# Mutations in a minibinder against an IDEAL domain-containing protein

The target was an IDEAL domain-containing protein from Bacillaceae.

Target sequence: MALQVGDWVYCVNVHQHTFGWLGFIEWIRPPECSVIFVRTRSNQPTRQERRMLLRYLEPAGIEGDWTSSELDVLINLALDTRDEEWFRDLIRRKGSDWVGNAL

Starting binder sequence: NNLPGETEEEIERRLNEKVRLIAQAMEEGKSPEEITKLGKASLENFRPSDKLKIFPRLRRVMSPEQWAKLMQIFAEGGKDSRPEVKKIFLQ

The two are predicted to dock like this:
């Protein structure tokens, strides 16, 4: 899985003072990139740009399925922004992918 | 829809910028009205598949307490017109 600009990443090189920090990639110029870090290892807010090798980074994955209440909030936002296409996508997800939703 | 001529890389950068701005506004204690306005504005000019990425990313960068508060703010905003819009969409 190749990293891309905009990906959320953790620095995984233990020798960097940014080890364990969370950021996103601003630009890539292989084998290097620029990361804008937004959270420290202790989850404190920061805003620091660092250039480093791509191999120092691992993707910060996205968690799994939304809860029913989270889907309801997203559906409400689709209604509030008049986004019919998004609304229909969200309704499909709620109806087909959320088994616990009916209970 | 995305902005005209955007590359996938530019779309991802713009998504992450919106995530950062919303998370920062919550950390700063902005009012529910300001957060609602920012949230709606932050969804502009994205296709549905990209809009779906914003909230998982917000959950990742926010504390559980701030995430729950954000969800409550979004549930409350704009609710008076939702029944009418839902009717129109489901015709």
């Amino acid at each position: 899985m190749a990293l891309q600009v905009g990906d959320w990443v953790y620095c995984v090189n233990v020798h960097q003072h940014t080890f364990g920090w969370l950021g996103f990639i601003e630009w890539i110029r292989p084998p290097e990139c620029s990361v804008i870090f937004v959270r420290t290892r202790s989850n404190q807010p920061t805003r620091q740009e660092r250039r480093m090798l791509l191999r120092y980074l691992e993707p910060a994955g996205i968690e799994g399925d939304w809860t029913s209440s989270e889907l309801d909030v997203l559906i409400n936002l689709a209604l509030d922004t008049r986004d019919e296409e998004w609304f229909r996508d969200l309704i499909r997800r709620k109806g087909s992918d959320w088994v616990g939703n009916a209970l | 829809n995305n902005l005209p001529g955007e590359t996938e890389e530019e779309i991802e950068r713009r998504l992450n910028e919106k995530v950062r701005l919303i998370a920062q506004a919550m950390e700063e204690g902005k009012s529910p009205e300001e957060i609602t306005k920012l949230g709606k504005a932050s969804l502009e000019n994205f296709r549905p598949s990209d809009k779906l990425k914003i909230f998982p990313r917000l959950r990742r960068v926010m504390s559980p307490e701030q995430w729950a508060k954000l969800m409550q703010i979004f549930a409350e905003g704009g609710k008076d017109s939702r029944p009418e819009v839902k009717k129109i969409f489901l015709q």

Every structure and effect reported here came from computational prediction, not measurement.

Round 1. R13N+G78H changed binder helix 1 and a loop. The starting design had no reliable placement on the target, so its contacts were unknown. Predicted affinity turned out essentially unchanged. The placement stayed uncertain, and the pair was dropped.

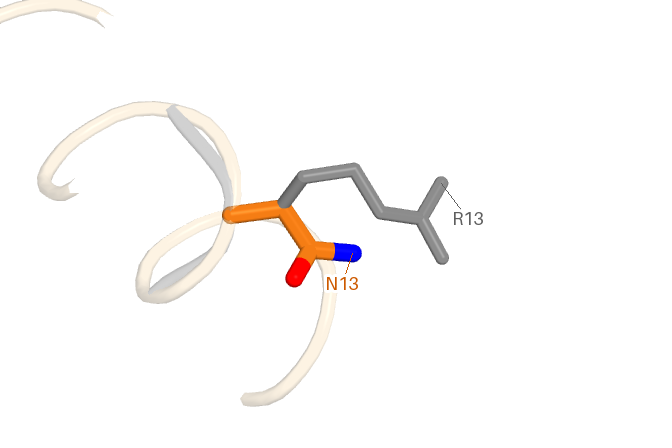
R13N (old side chain gray, new orange), with the old binder overlaid on the new pose and no target residue (otherwise blue) near enough to draw. The close-ups each come from a single predicted structure, whose polar contacts are dashed; the discussion ignores those that don't recur across predictions.

Round 2. F55M replaced an aromatic ring in helix 3 with a flexible, nonpolar chain. With F55M, modelled binding held steady. No contacts could be assigned, and F55 stayed.

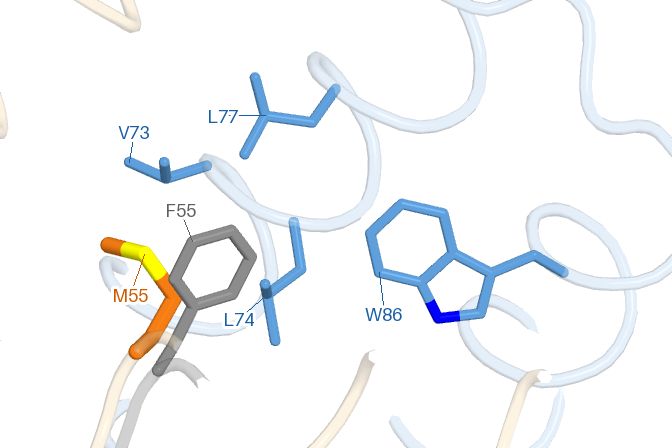
F55M with target V73, L74, L77 and W86.

Round 3. R57V removed a positive charge from helix 3. When it was introduced, predicted affinity held. The binding mode remained unresolved, and R57 was retained.

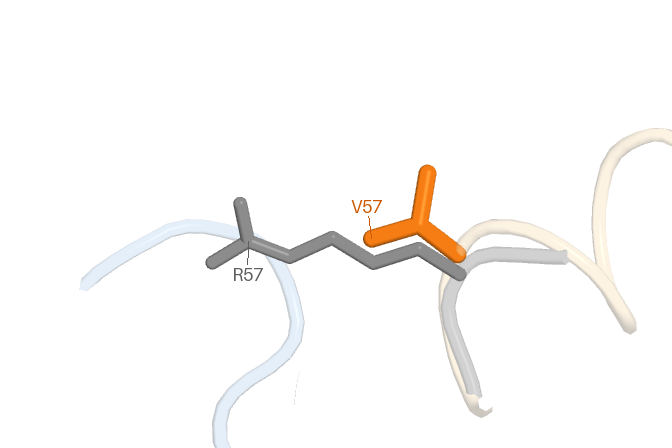
R57V, with the old binder overlaid on the new pose and no target residue within drawing range.

Round 4. E12D shortened an acidic side chain in helix 1. Neither the starting design nor this variant was predicted to bind better, so E12 stayed.

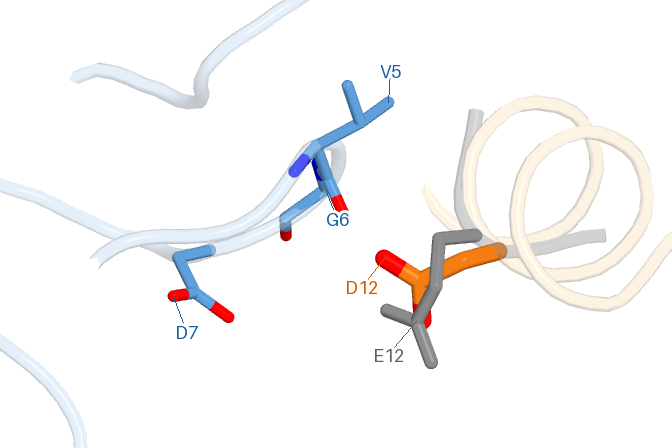
E12D with target V5, G6 and D7.

Round 5. G78L gave a flexible loop position a bulky, nonpolar side chain. Computed affinity was about the same. The pose was still unreliable, and the mutation was dropped.

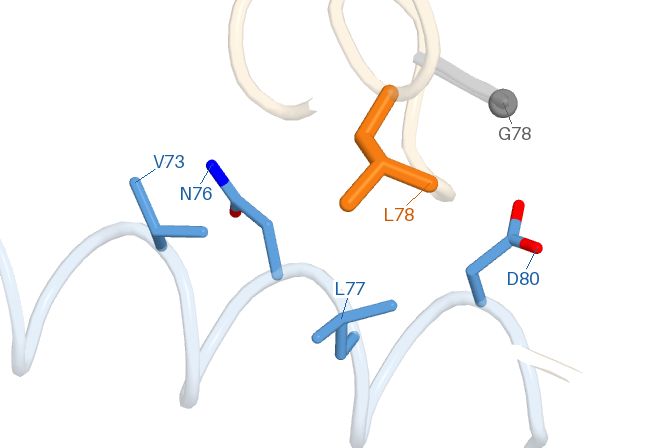
G78L with target V73, N76, L77 and D80.

Round 6. F55D exchanged the helix 3 ring for a short acid. With F55D, predicted binding weakened, and it was rejected. Since methionine had been tolerated, the position probably preferred nonpolar residues, although no dependable pose confirmed this.

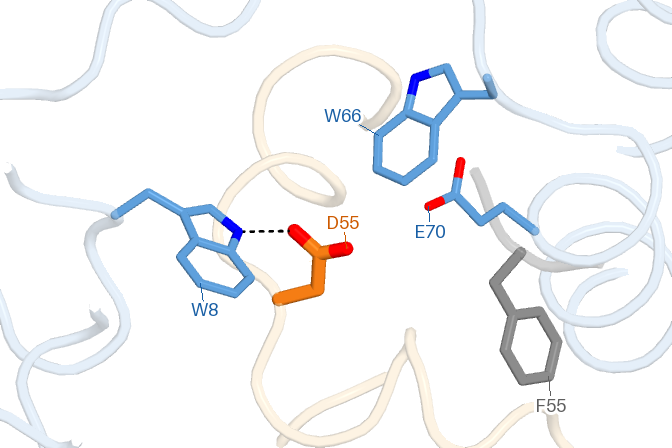
F55D with target W8, W66 and E70, the old binder overlaid on the new pose.

Round 7. E27Q+K86I removed charges from helices 1 and 5. When both entered the binder, modelled affinity held. The placement remained doubtful, and neither was kept.

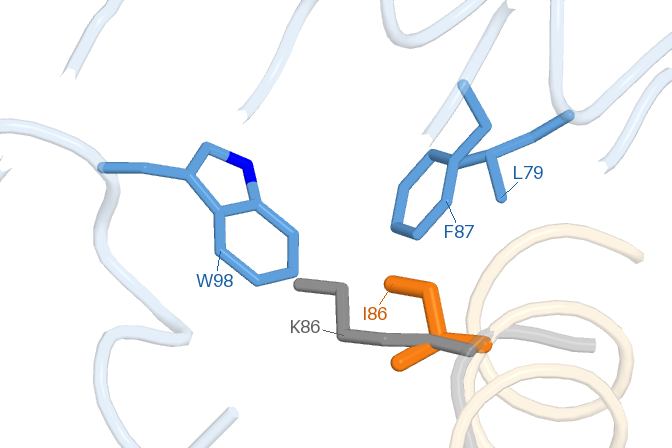
K86I with target L79, F87 and W98.

Round 8. K86E reversed the charge of that helix 5 lysine, whose contacts were unknown. Of the starting design and the variant, the better predicted binder was the variant, which was carried forward. A credible pose emerged, with E86 against target L79 and F87. These nonpolar contacts did not explain the preference for glutamate. Since the isoleucine variant had not helped, gaining negative charge may have mattered more than losing lysine.

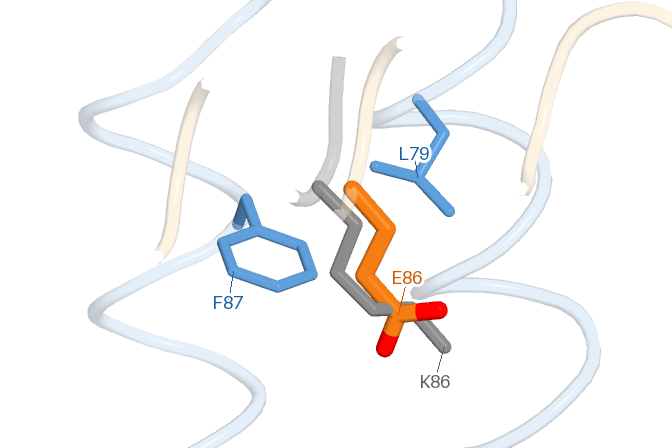
K86E with target L79 and F87.

Round 9. R20L replaced a helix 1 arginine lying against target V38 and R47. Predicted affinity turned out far higher, and the mutation was kept. L20 contacted target F24 and R47, while binder E27 gained a salt bridge to R47. Leucine probably relieved repulsion between the arginines and offered the aromatic ring a nonpolar partner.

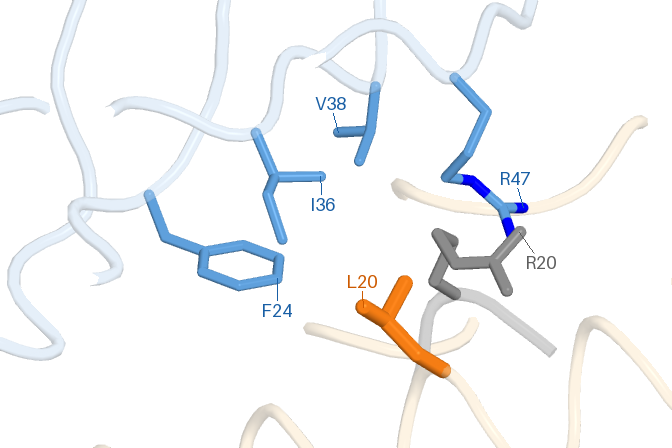
R20L with target F24, I36, V38 and R47.

Round 10. W67F shrank a helix 4 aromatic residue that touched target E70. With W67F, computed binding held steady, so W67 stayed. Phenylalanine also reached E70, suggesting that the smaller ring sufficed.

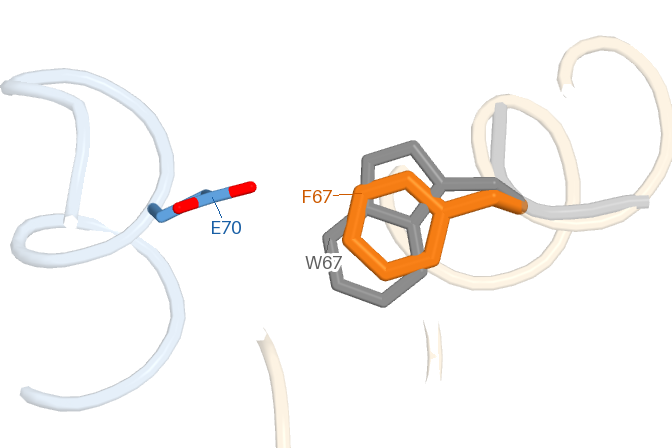
W67F with target E70.

Round 11. L52M altered a helix 3 leucine that contacted target W66 and R93 and hydrogen-bonded to W66 through its backbone. When methionine went in, predicted affinity rose, and it was adopted. M52 lost the hydrogen bond but kept both neighbors and added target L74, W86 and L90. Its longer, flexible chain probably filled this hydrophobic pocket better.

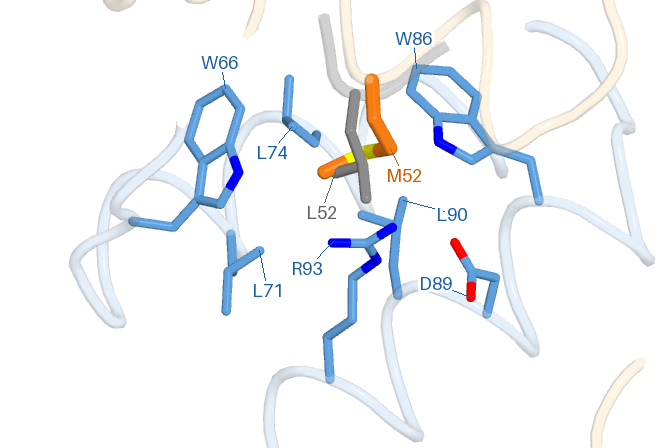
L52M with target W66, L74, W86, L90 and R93.

Round 12. R57M+F74Y changed helices 3 and 4. Binder R57 had rested on target W8, while F74 touched target L77 and hydrogen-bonded through its backbone to N76. The best design so far was predicted to bind far better than the variant, which was discarded. The W8 and L77 contacts survived, but the hydrogen bond vanished, as did a salt bridge from binder K40 to target D80, which paired with binder R82 instead. This rearrangement may have been costly, though neither mutation could be singled out.

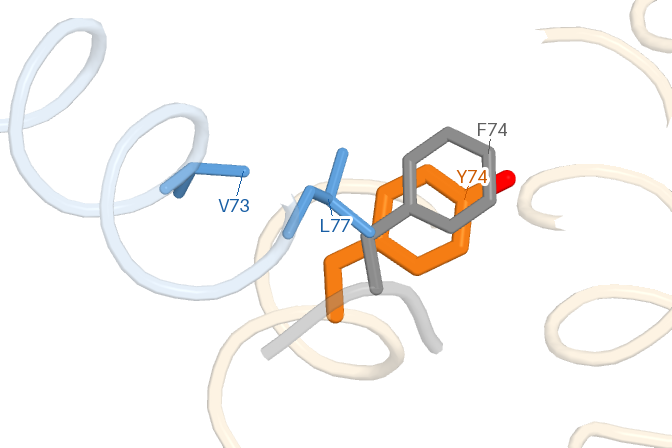
F74Y with target V73 and L77.

Round 13. F89L replaced a helix 5 residue nestled among target L79, R82, D83, E84 and F87, its backbone hydrogen-bonded to R88. Modelled affinity turned out lower, and F89 stayed. Leucine retained only L79, E84 and F87, suggesting that the broad ring was needed to span this patch.

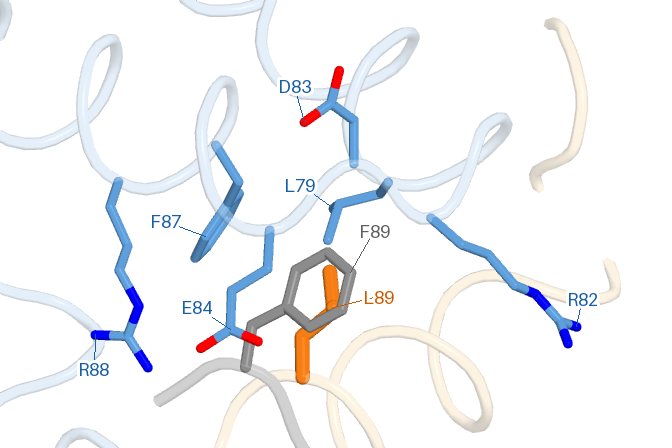
F89L with target L79, R82, D83, E84, F87 and R88.

Round 14. P56A+V61M changed helix 3. Binder P56 had touched target E63, G64 and W66, while V61 met target W8 and hydrogen-bonded through its backbone to R39. With the pair, predicted binding improved, and both were kept. A56 touched only W66, M61 added target V38 to the valine's contacts, and binder R59 and W67 settled against W66. Methionine's reach or alanine's better fit to a helix could have contributed, but they were not tested separately.

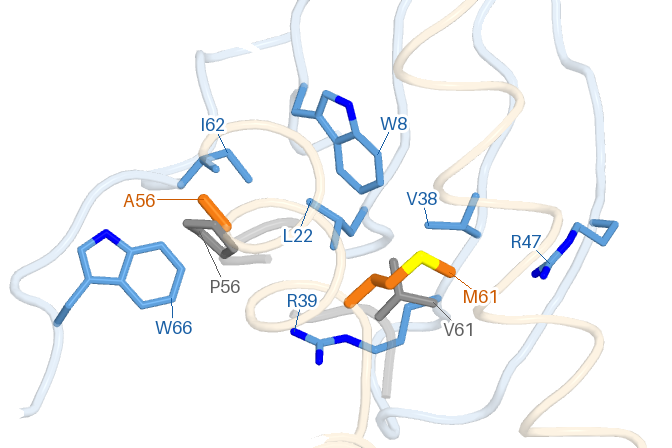
P56A+V61M with target W8, V38, R39 and W66.

Round 15. E9D+E12V altered helix 1, where E9 contacted target V5 and E12 grazed V5 and G6. When both were introduced, computed affinity held, and neither was kept. D9 only brushed V5 while V12 sat against G6, so these small changes either cancelled or mattered little.

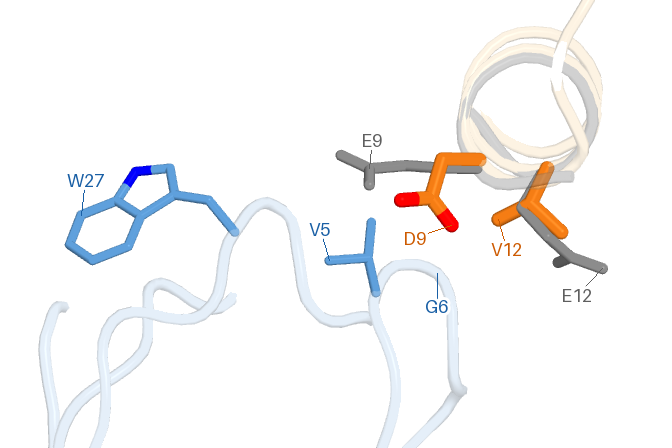
E9D+E12V with target V5, G6 and W27.

Round 16. R60A truncated a helix 3 arginine that hydrogen-bonded to target Y10 and lay against Y10, L22 and I62. Neither the variant nor the best design so far was the better predicted binder, so R60 stayed. A60 kept only I62, but its backbone bonded to target R39, and binder R13 gained a salt bridge to target E26, possibly offsetting the losses.

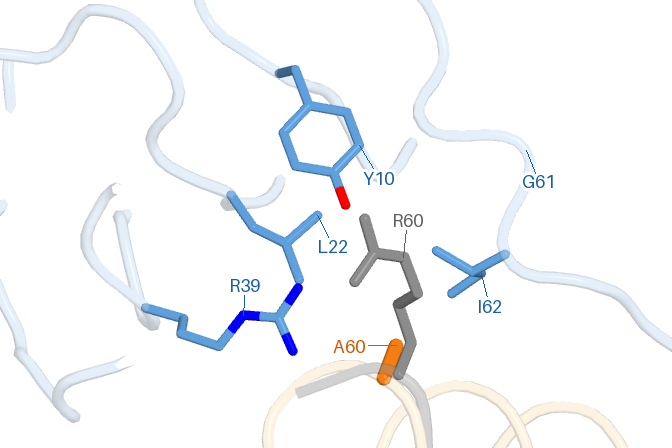
R60A with target Y10, L22, R39 and I62.

Round 17. R60H+M62V changed the same arginine and a loop methionine that skimmed target R39. Predicted affinity turned out lower, and the pair was rejected. H60 kept the Y10 hydrogen bond and the L22 and I62 contacts, while V62 still skimmed R39. The contacts did not explain the decline or show which mutation caused it.

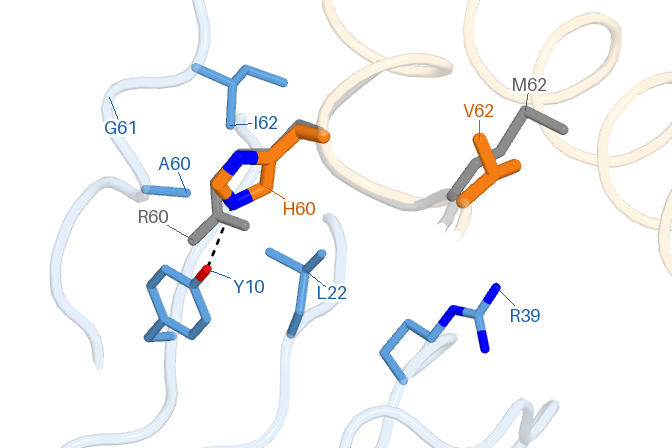
R60H+M62V with target Y10, L22, R39 and I62.

Round 18. F74P replaced the helix 4 residue that touched target L77 and hydrogen-bonded to N76. With F74P, modelled binding weakened, and F74 stayed. Proline lost both interactions and met target V73 instead, plausibly because it lacked the aromatic ring's reach and distorted the helix.

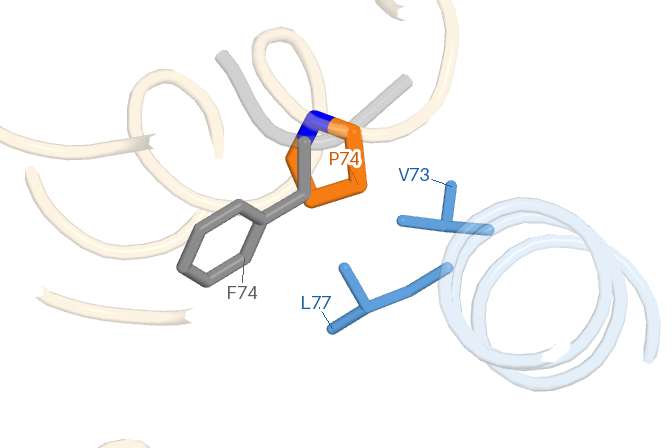
F74P with target V73 and L77.

The best design overall carried R20L+L52M+P56A+V61M+K86E. It had a confidently modelled interface and was predicted to bind far better than the starting design.

Final binder sequence: NNLPGETEEEIERRLNEKVLLIAQAMEEGKSPEEITKLGKASLENFRPSDKMKIFARLRRMMSPEQWAKLMQIFAEGGKDSRPEVEKIFLQ

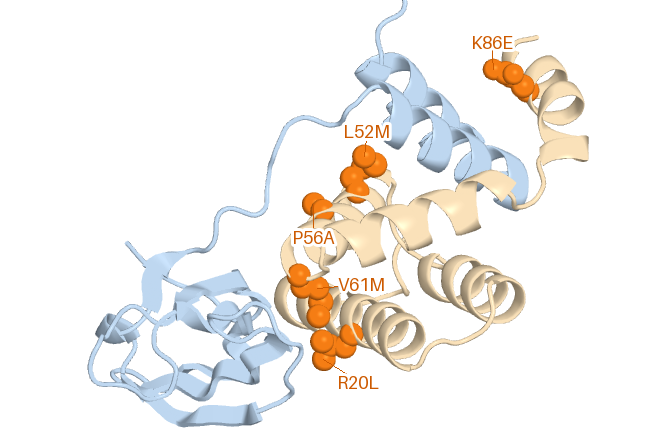
The final complex, with the target pale blue, the binder pale orange and side chains that differ from the start as orange spheres.

Overall, the predictions favored nonpolar coverage of both the target's strands and its helices. On the strand side, they preferred leucine at binder position 20, against target F24 and R47, with acidic E27 of the binder pairing with R47. Binder M61 covered target W8 and V38, although it was favored only in combination with A56.

On the helical side, the predictions favored flexible methionine at binder position 52 among target W66, L74, W86 and L90, with a hydrophobic residue alongside at binder position 55. They also favored binder F74 against target L77, and glutamate at 86 and phenylalanine at 89 against target L79 and F87. They disfavored arginine at binder position 20, aspartate at 55, proline at 74 and the smaller leucine at 89, as well as the pairs R57M+F74Y and R60H+M62V.